Nanobody side chains against a SnoaL-like protein

The surface this nanobody covers runs along a helix near the target's N-terminus and onto neighbouring strands and loops. The helix is acidic at one end and basic at the other, with leucines in between. The target is a SnoaL-like domain-containing protein from a Verrucomicrobiota bacterium, and the sequence shown may be one domain of it.

Target sequence: MNEDAALSMLLRNLKHDQVYAKRISLDCVTFDTEEKTNAYFQFALRENHTAKCGGDPDTSPIVDRYRVYRASGKIEWLNAVEDNWQPYNRSRIK

Starting nanobody: DVQLVESGGGLVQPGGSLRLSCAASESLSSLAVLAWYRQGPGEQRELVAVILSPDFILYADSVKGRFTISRDNAKNMVYLLMSNLRPEDTAVYYCNRLVGGPWGQGTQVTVSS

Here is the predicted structure of the unmutated complex.
Amino acid sequence: MNEDAALSMLLRNLKHDQVYAKRISLDCVTFDTEEKTNAYFQFALRENHTAKCGGDPDTSPIVDRYRVYRASGKIEWLNAVEDNWQPYNRSRIK
Amino acid sequence: DVQLVESGGGLVQPGGSLRLSCAASESLSSLAVLAWYRQGPGEQRELVAVILSPDFILYADSVKGRFTISRDNAKNMVYLLMSNLRPEDTAVYYCNRLVGGPWGQGTQVTVSS
Repeated sequence: MNEDAALSMLLRNLKHDQVYAKRISLDCVTFDTEEKTNAYFQFALRENHTAKCGGDPDTSPIVDRYRVYRASGKIEWLNAVEDNWQPYNRSRIK
Repeated sequence: DVQLVESGGGLVQPGGSLRLSCAASESLSSLAVLAWYRQGPGEQRELVAVILSPDFILYADSVKGRFTISRDNAKNMVYLLMSNLRPEDTAVYYCNRLVGGPWGQGTQVTVSS
């Protein structure tokens, strides 16, 4: 799958599972492609600090990182506490 | 990269309506995630609406219920129908892929009392 399809799959899962419903609105998040490999796309979700969304306009902190695998469509989430990649699972993402 | 050209902006009174258009330079895939953004004077560009498919659309809270994003893949067009416009909607409106790409010149929308 291409980059657009990979981001589309990630967004469908995040919205369906309401991952950020109590944390940050998805319209206050930006999506950066940090890495493109033959195996996966790596996306960083960052806070978009605007007048509406709040925060320091000179910063854009990381919310979470995800990998979407090109062949399988498998999604992985970076557990920042454990510093390892884990299968995407709504119950693990806080 | 796909070039996206915005049009349809103008001067409108509060409570009025406008339809913005975004023309793509090449075929848009049904898998492409497209968005409208806006930037008011002295402000950062902010997300207004995202469309993946007719059943997957996101709106910024400030425009929900007033703006409608749509796409016509046959015409390679993305639209933003704006109704019940307010002075705070005054901005340059931009269309882009959500994954990013070159920004167009945008189209100015001015809502003046």

Nothing here is measured in a lab: every structure and outcome is a computed prediction. Each variant is made from the best design so far, the incumbent, and compared with it. Swaps are always in the binder, whose three binding loops are CDR1, CDR2 and CDR3. Numbering is sequential along each chain and follows no antibody scheme.

1. What happens with Leu52Phe and Val99Ile together? Leu52 in CDR2 rests on target Ser8 and Arg12, and Val99 in CDR3 on target Glu3, Asp4 and Leu7. Prediction: The variant binds worse, and no reliable complex emerges. Both swaps add bulk, so crowding is plausible, but either could be responsible.

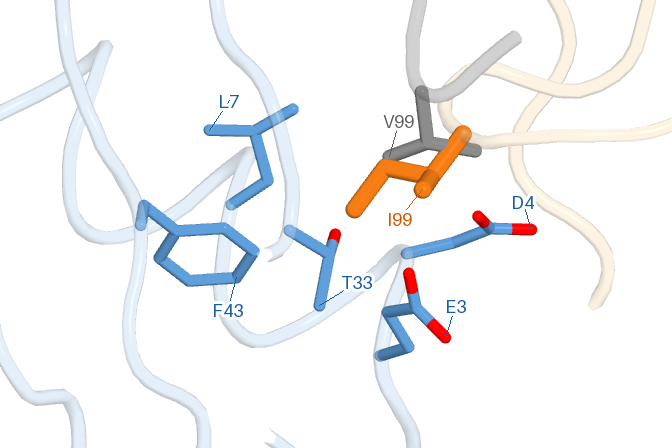
Val99Ile near target Glu3, Asp4 and Leu7, with the old side chain gray, the new one orange and target residues blue. The close-ups each come from a single predicted structure, whose polar contacts are dashed; the text follows the consensus of the predictions, so the two can differ.

2. How does Leu98Tyr fare in CDR3, where the leucine lies against target Leu7 and Phe31? Prediction: Binding is worse, and the binder's placement is uncertain. A rigid ring with a polar tip may fit this hydrophobic patch less well than leucine.

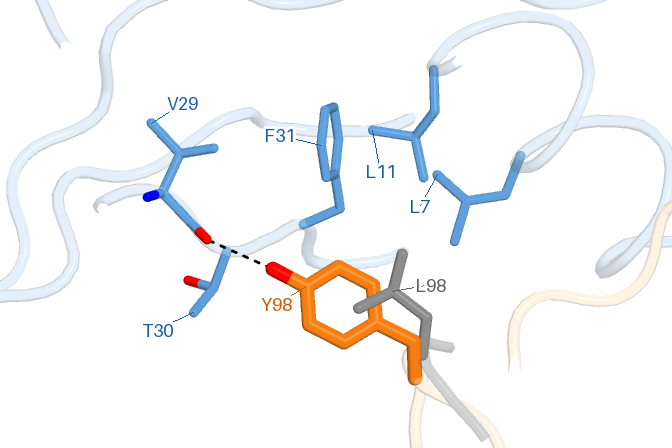
Leu98Tyr beside target Leu7, Leu11 and Phe31.

3. What does Val99Tyr do to a position that touches target Glu3, Asp4 and Leu7? Prediction: It binds worse, with no dependable structure to inspect. Tyrosine may be too large here, and the starting design remains the incumbent.

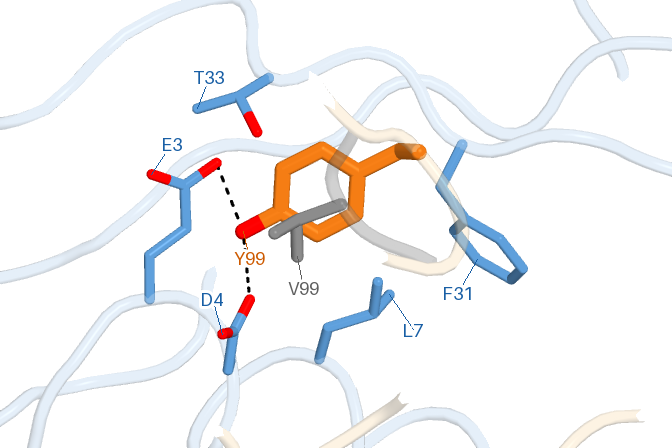
Val99Tyr with target Glu3, Asp4, Leu7 and Phe31.

4. What comes of pairing Leu31Glu with Val99Ser? Leu31 in CDR1 touches target Ala5, while Val99 meets target Glu3, Asp4 and Leu7. Prediction: The pair binds far better and becomes the incumbent. Glu31 lies against target Asp4 and Ala5, and Ser99 keeps only target Glu3. Elsewhere, binder Val33 gains target Leu11, while backbone hydrogen bonds to target Lys15 and Asp27 disappear. Polar side chains may suit this polar end of the helix, though neither swap can be credited alone.

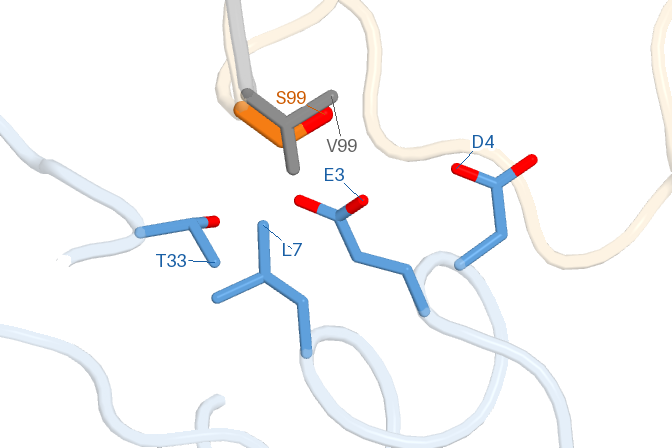
Val99Ser near target Glu3, Asp4, Leu7 and Thr33.

5. Ala32 in CDR1 only grazes target Asp4, so what does Ala32Gln change? Prediction: Binding is far worse, and the complex cannot be modelled with confidence. There may be little room for a longer side chain.

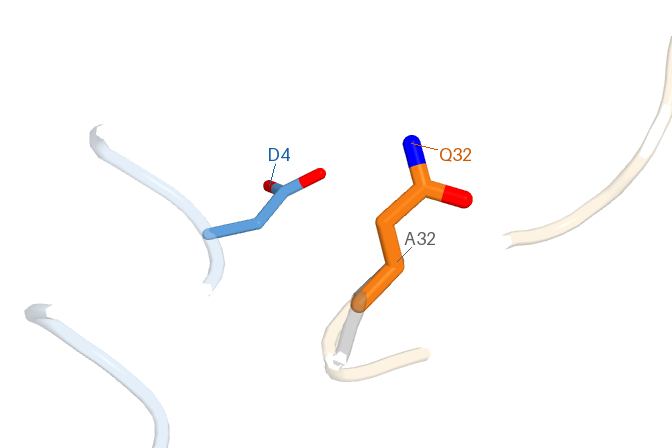
Ala32Gln, overlaid on the earlier design's pose, beside target Asp4.

6. What is the effect of Leu58Ile in CDR2, where the leucine leans on target Lys15? Prediction: This variant binds worse. Ile58 keeps that contact and adds target Leu26, but the binder's framework residue Leu47 trades target Leu26 and Phe31 for Asp27. Losing that hydrophobic packing may outweigh the gain.

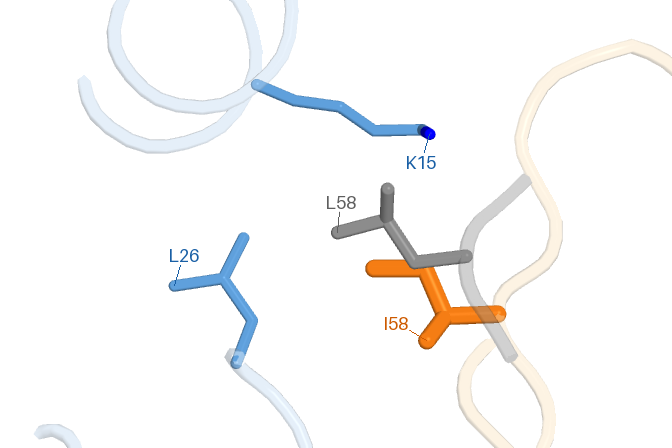
Leu58Ile with target Lys15 and Leu26.

7. How does Ser53Asn do in CDR2, where the serine just brushes target Arg12? Prediction: It binds far worse and yields no trustworthy pose. The serine's slight contact does not explain so large an effect.

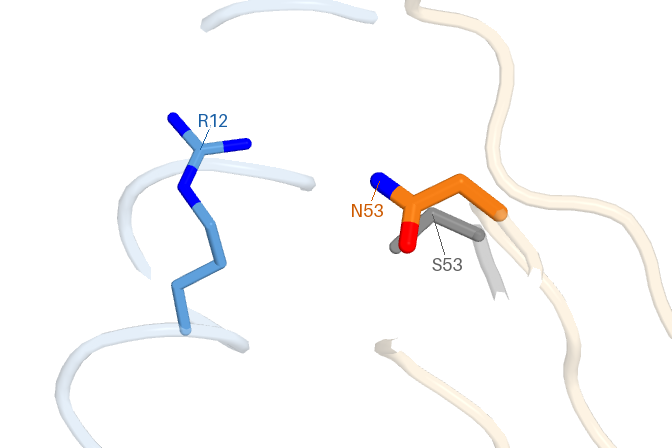
Ser53Asn next to target Arg12.

8. What follows from Asp55Val, at a CDR2 residue in marginal contact with target Lys15? Prediction: Far worse binding follows, with the arrangement unresolved. The swap removes a negative charge near target Arg12 and Lys15, and that attraction may matter even without close contact.

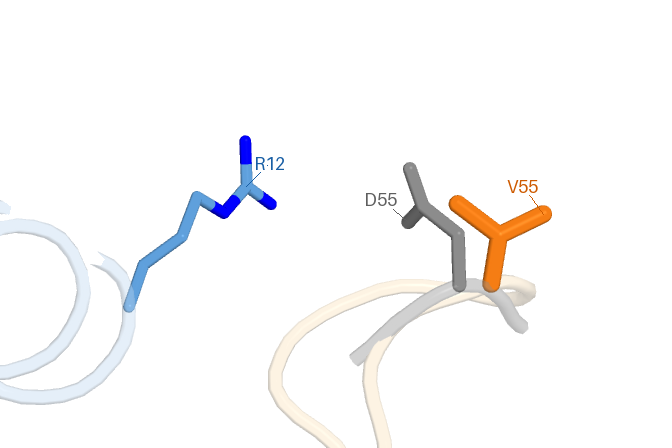
Asp55Val next to target Arg12.

9. What if Leu58Tyr replaces the leucine lying against target Lys15? Prediction: The variant binds far worse and cannot be placed reliably. The aromatic ring may be too bulky for this site.

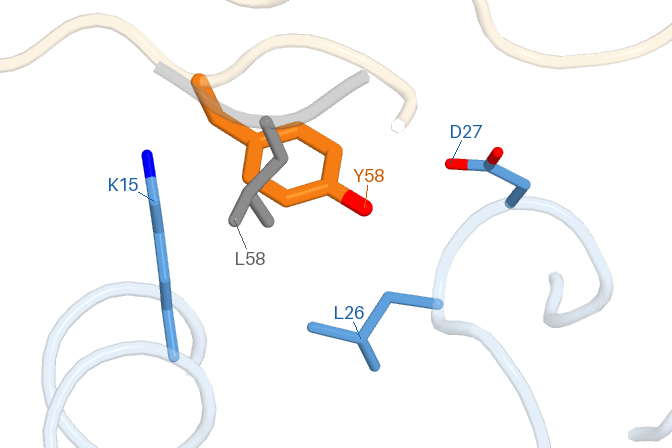
Leu58Tyr among target Lys15, Leu26 and Asp27.

10. Phe56 in CDR2 spans target Leu11, Arg12 and Lys15, so how does Phe56Val fare? Prediction: Binding is far worse, and no convincing complex forms. Valine is probably too short to cover the leucine and the hydrocarbon stems of the basic residues as the ring does.

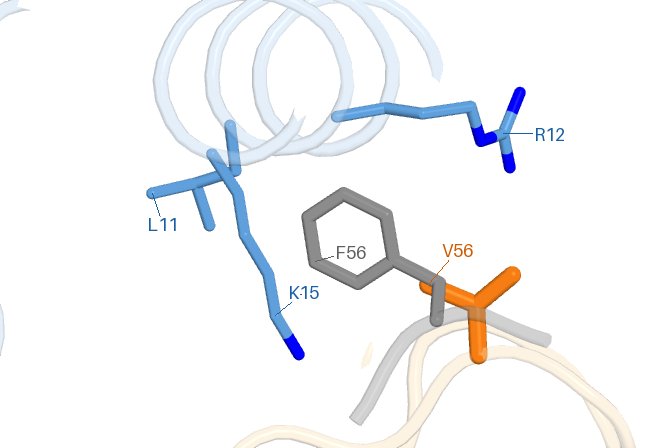
Phe56Val with target Leu11, Arg12 and Lys15.

11. What does Leu58Glu do where the leucine meets target Lys15? Prediction: It binds better, and the swap is carried forward. Glu58 still lies along the lysine and now forms a salt bridge with it. The likely advantage is that glutamate adds an opposite charge while keeping a slim, flexible stem for packing.

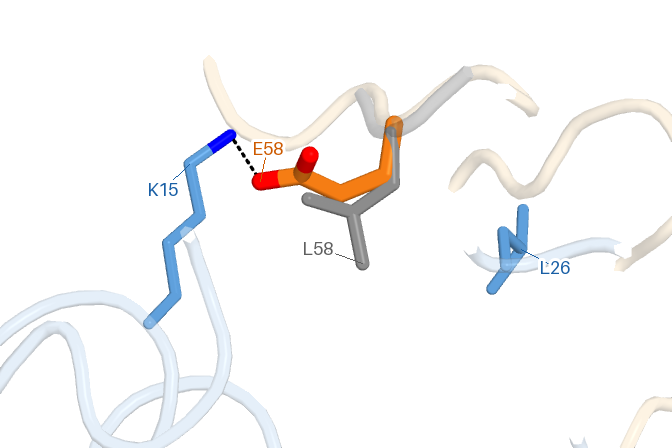
Leu58Glu with target Lys15 and Leu26.

12. How does Leu98Ser affect the position facing target Leu7 and Phe31? Prediction: This variant binds far worse, with its pose left in doubt. A small polar serine probably leaves the hydrophobic patch uncovered. Together with the tyrosine result, this suggests a need for a medium-sized nonpolar side chain.

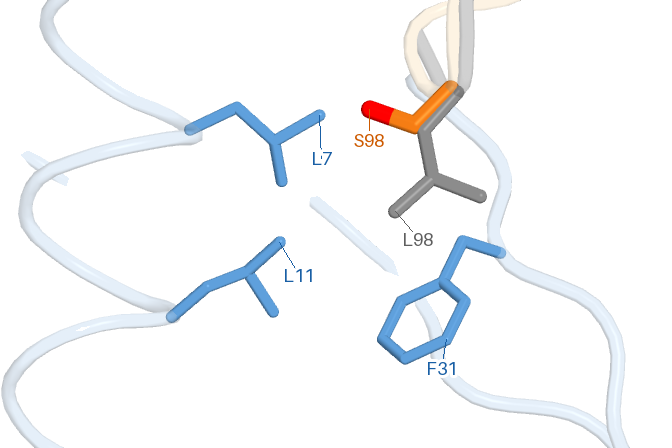
Leu98Ser, overlaid on the earlier design's pose, near target Leu7, Leu11 and Phe31.

13. Does Leu52Ile matter, given that it only moves a branch on the side chain touching target Ser8 and Arg12? Prediction: The variant binds better and takes over as incumbent. Ile52 keeps the same partners, but target Arg12 gains a hydrogen bond from binder Ser53 and a salt bridge from binder Asp55. Binder Val33 also reaches target Leu7, while binder Ser62 loses its hydrogen bond to target Lys52. Branching closer to the backbone may settle CDR2 more favorably around the arginine.

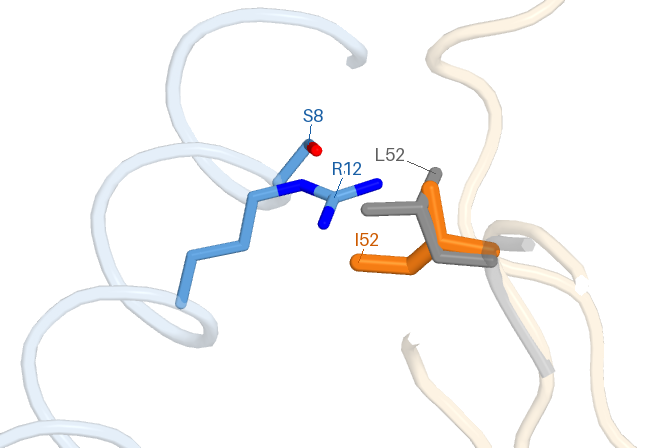
Leu52Ile beside target Ser8 and Arg12.

14. What about Val33Tyr in CDR1, where the valine sits against target Leu7, Ser8 and Leu11? Prediction: Binding is far worse, and no credible placement is found. The valine already lies close against the helix, so a large ring probably has nowhere to go.

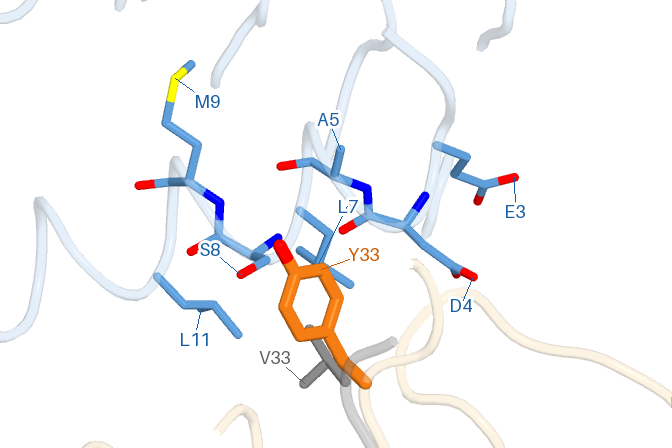
Val33Tyr, overlaid on the earlier design's pose, with target helix residues including Leu7, Ser8 and Leu11.

15. What do Ser53Gln and Ser99Thr do together? Ser53 hydrogen-bonds to target Arg12, and Ser99 touches target Glu3. Prediction: The pair binds better, and both swaps join the incumbent. Gln53 hardly reaches the arginine, whereas Thr99 now meets target Leu7, Phe31, Asp32 and Phe43. Binder Ser29, Glu31 and Leu98 gain contacts with target Asp4, Ser8 and Leu11, respectively. Threonine's reach onto the strands is a plausible cause, but the two swaps are not separated.

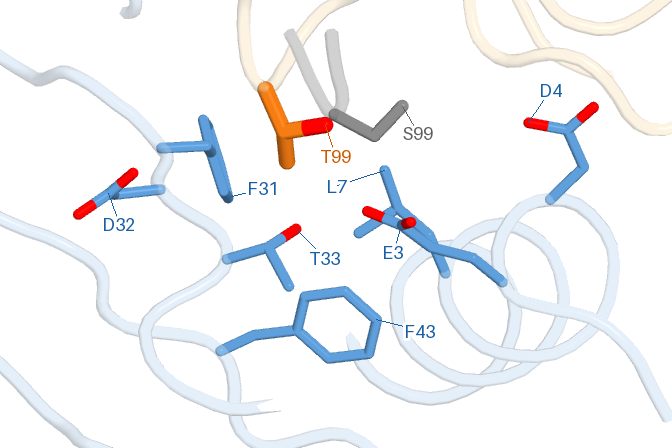
Ser99Thr near target Glu3, Leu7, Phe31, Asp32 and Phe43.

16. How do Ser29Val and Thr99Ile fare as a pair? Ser29 in CDR1 touches target Asp4, and Thr99 touches target Leu7, Phe31, Asp32 and Phe43. Prediction: The variant binds worse. Both positions keep their partners and Ile99 adds target Thr33, but binder Glu31 loses its hydrogen bond and packing with target Ser8, and binder Leu98 loses target Leu11. Extra bulk at either position may nudge the binder away from the helix.

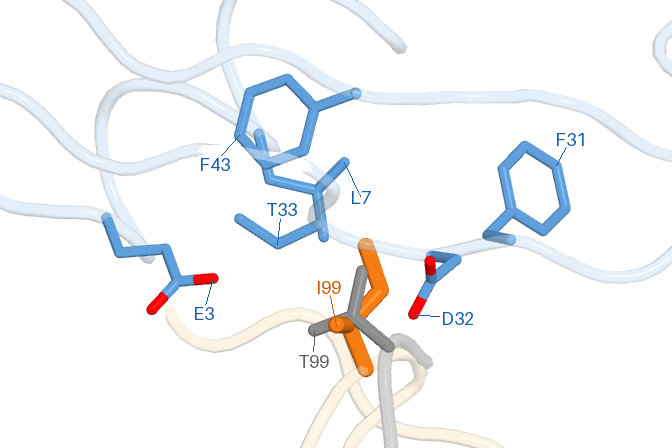
Thr99Ile with target Leu7, Phe31, Asp32, Thr33 and Phe43.

17. What happens when Ile52Leu restores the original residue against target Ser8 and Arg12? Prediction: Binding is worse, so isoleucine stays. Leucine touches the same residues, and the contacts alone do not explain the difference. The result agrees with variant 13 and suggests that side-chain shape matters here.

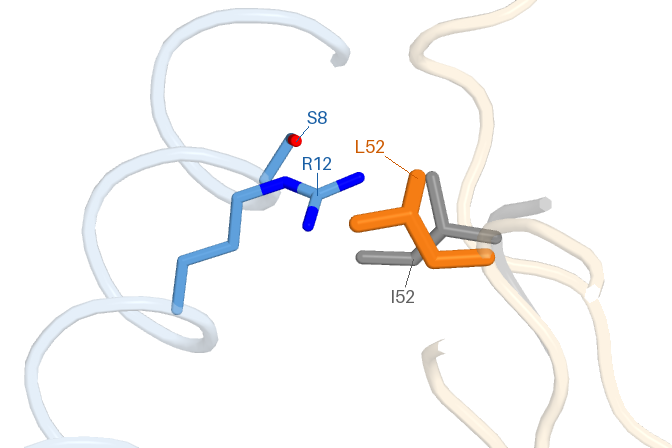
Ile52Leu beside target Ser8 and Arg12.

18. What results from Ile52Tyr with Thr99Asn? Ile52 contacts target Ser8 and Arg12, and Thr99 contacts target Leu7, Phe31, Asp32 and Phe43. Prediction: The pair binds far worse, without a reliable model of the complex. Tyrosine may crowd the helix, or asparagine may suit the nonpolar neighbours poorly, and the two effects cannot be told apart.

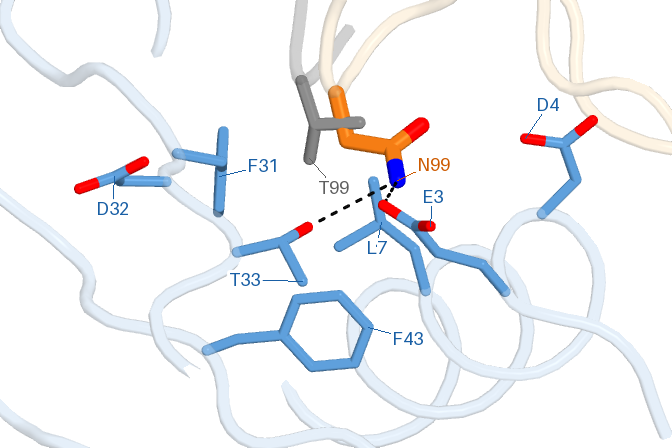
Thr99Asn near target Leu7, Phe31, Asp32 and Phe43.

The best design overall is variant 15, which is predicted to bind far better than the start and has a confidently modelled interface. It carries Leu31Glu, Leu52Ile, Ser53Gln, Leu58Glu and Val99Thr.

Final nanobody: DVQLVESGGGLVQPGGSLRLSCAASESLSSEAVLAWYRQGPGEQRELVAVIIQPDFIEYADSVKGRFTISRDNAKNMVYLLMSNLRPEDTAVYYCNRLTGGPWGQGTQVTVSS

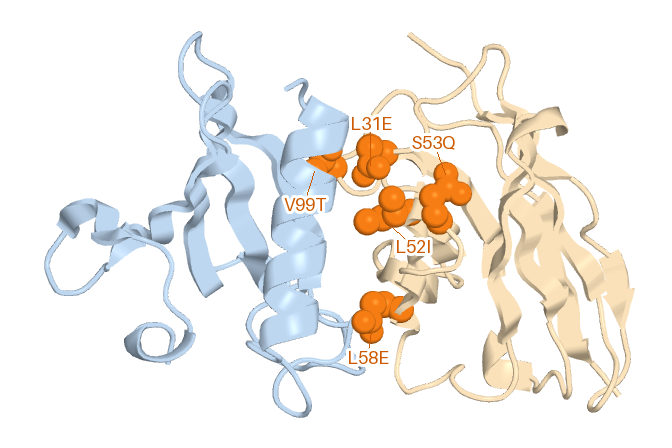
The whole final complex, with the target pale blue, the binder pale orange and the side chains that differ from the start as orange spheres.

Against this target, the predictions favor a closely fitted nonpolar centre. Binder position 33 suits a compact valine against the helix, and 98 a leucine over target Leu7, Leu11 and Phe31. Position 56 suits a phenylalanine across target Leu11, Arg12 and Lys15, and 52 prefers isoleucine to leucine.

Around that centre they favor complementary charges, with binder Asp55 facing target Arg12 and binder Glu58 facing target Lys15. Glutamate at binder position 31 and a small hydroxyl-bearing residue at 99 also look favorable, although both come from paired swaps. Other modelled contacts are untested by any swap, including salt bridges from binder Arg97 to target Asp4 and from binder Glu46 to target Lys52.

The predictions argue against tyrosine at binder positions 33, 58, 98 and 99, glutamine at 32 and asparagine at 53, and against shrinking Phe56 or Leu98 or removing the charge of Asp55. Aromatic rings at 52 and isoleucine at 99 are suspect too, though they appear only in pairs. A swap is best judged across the whole interface, since a new local contact can come with losses elsewhere.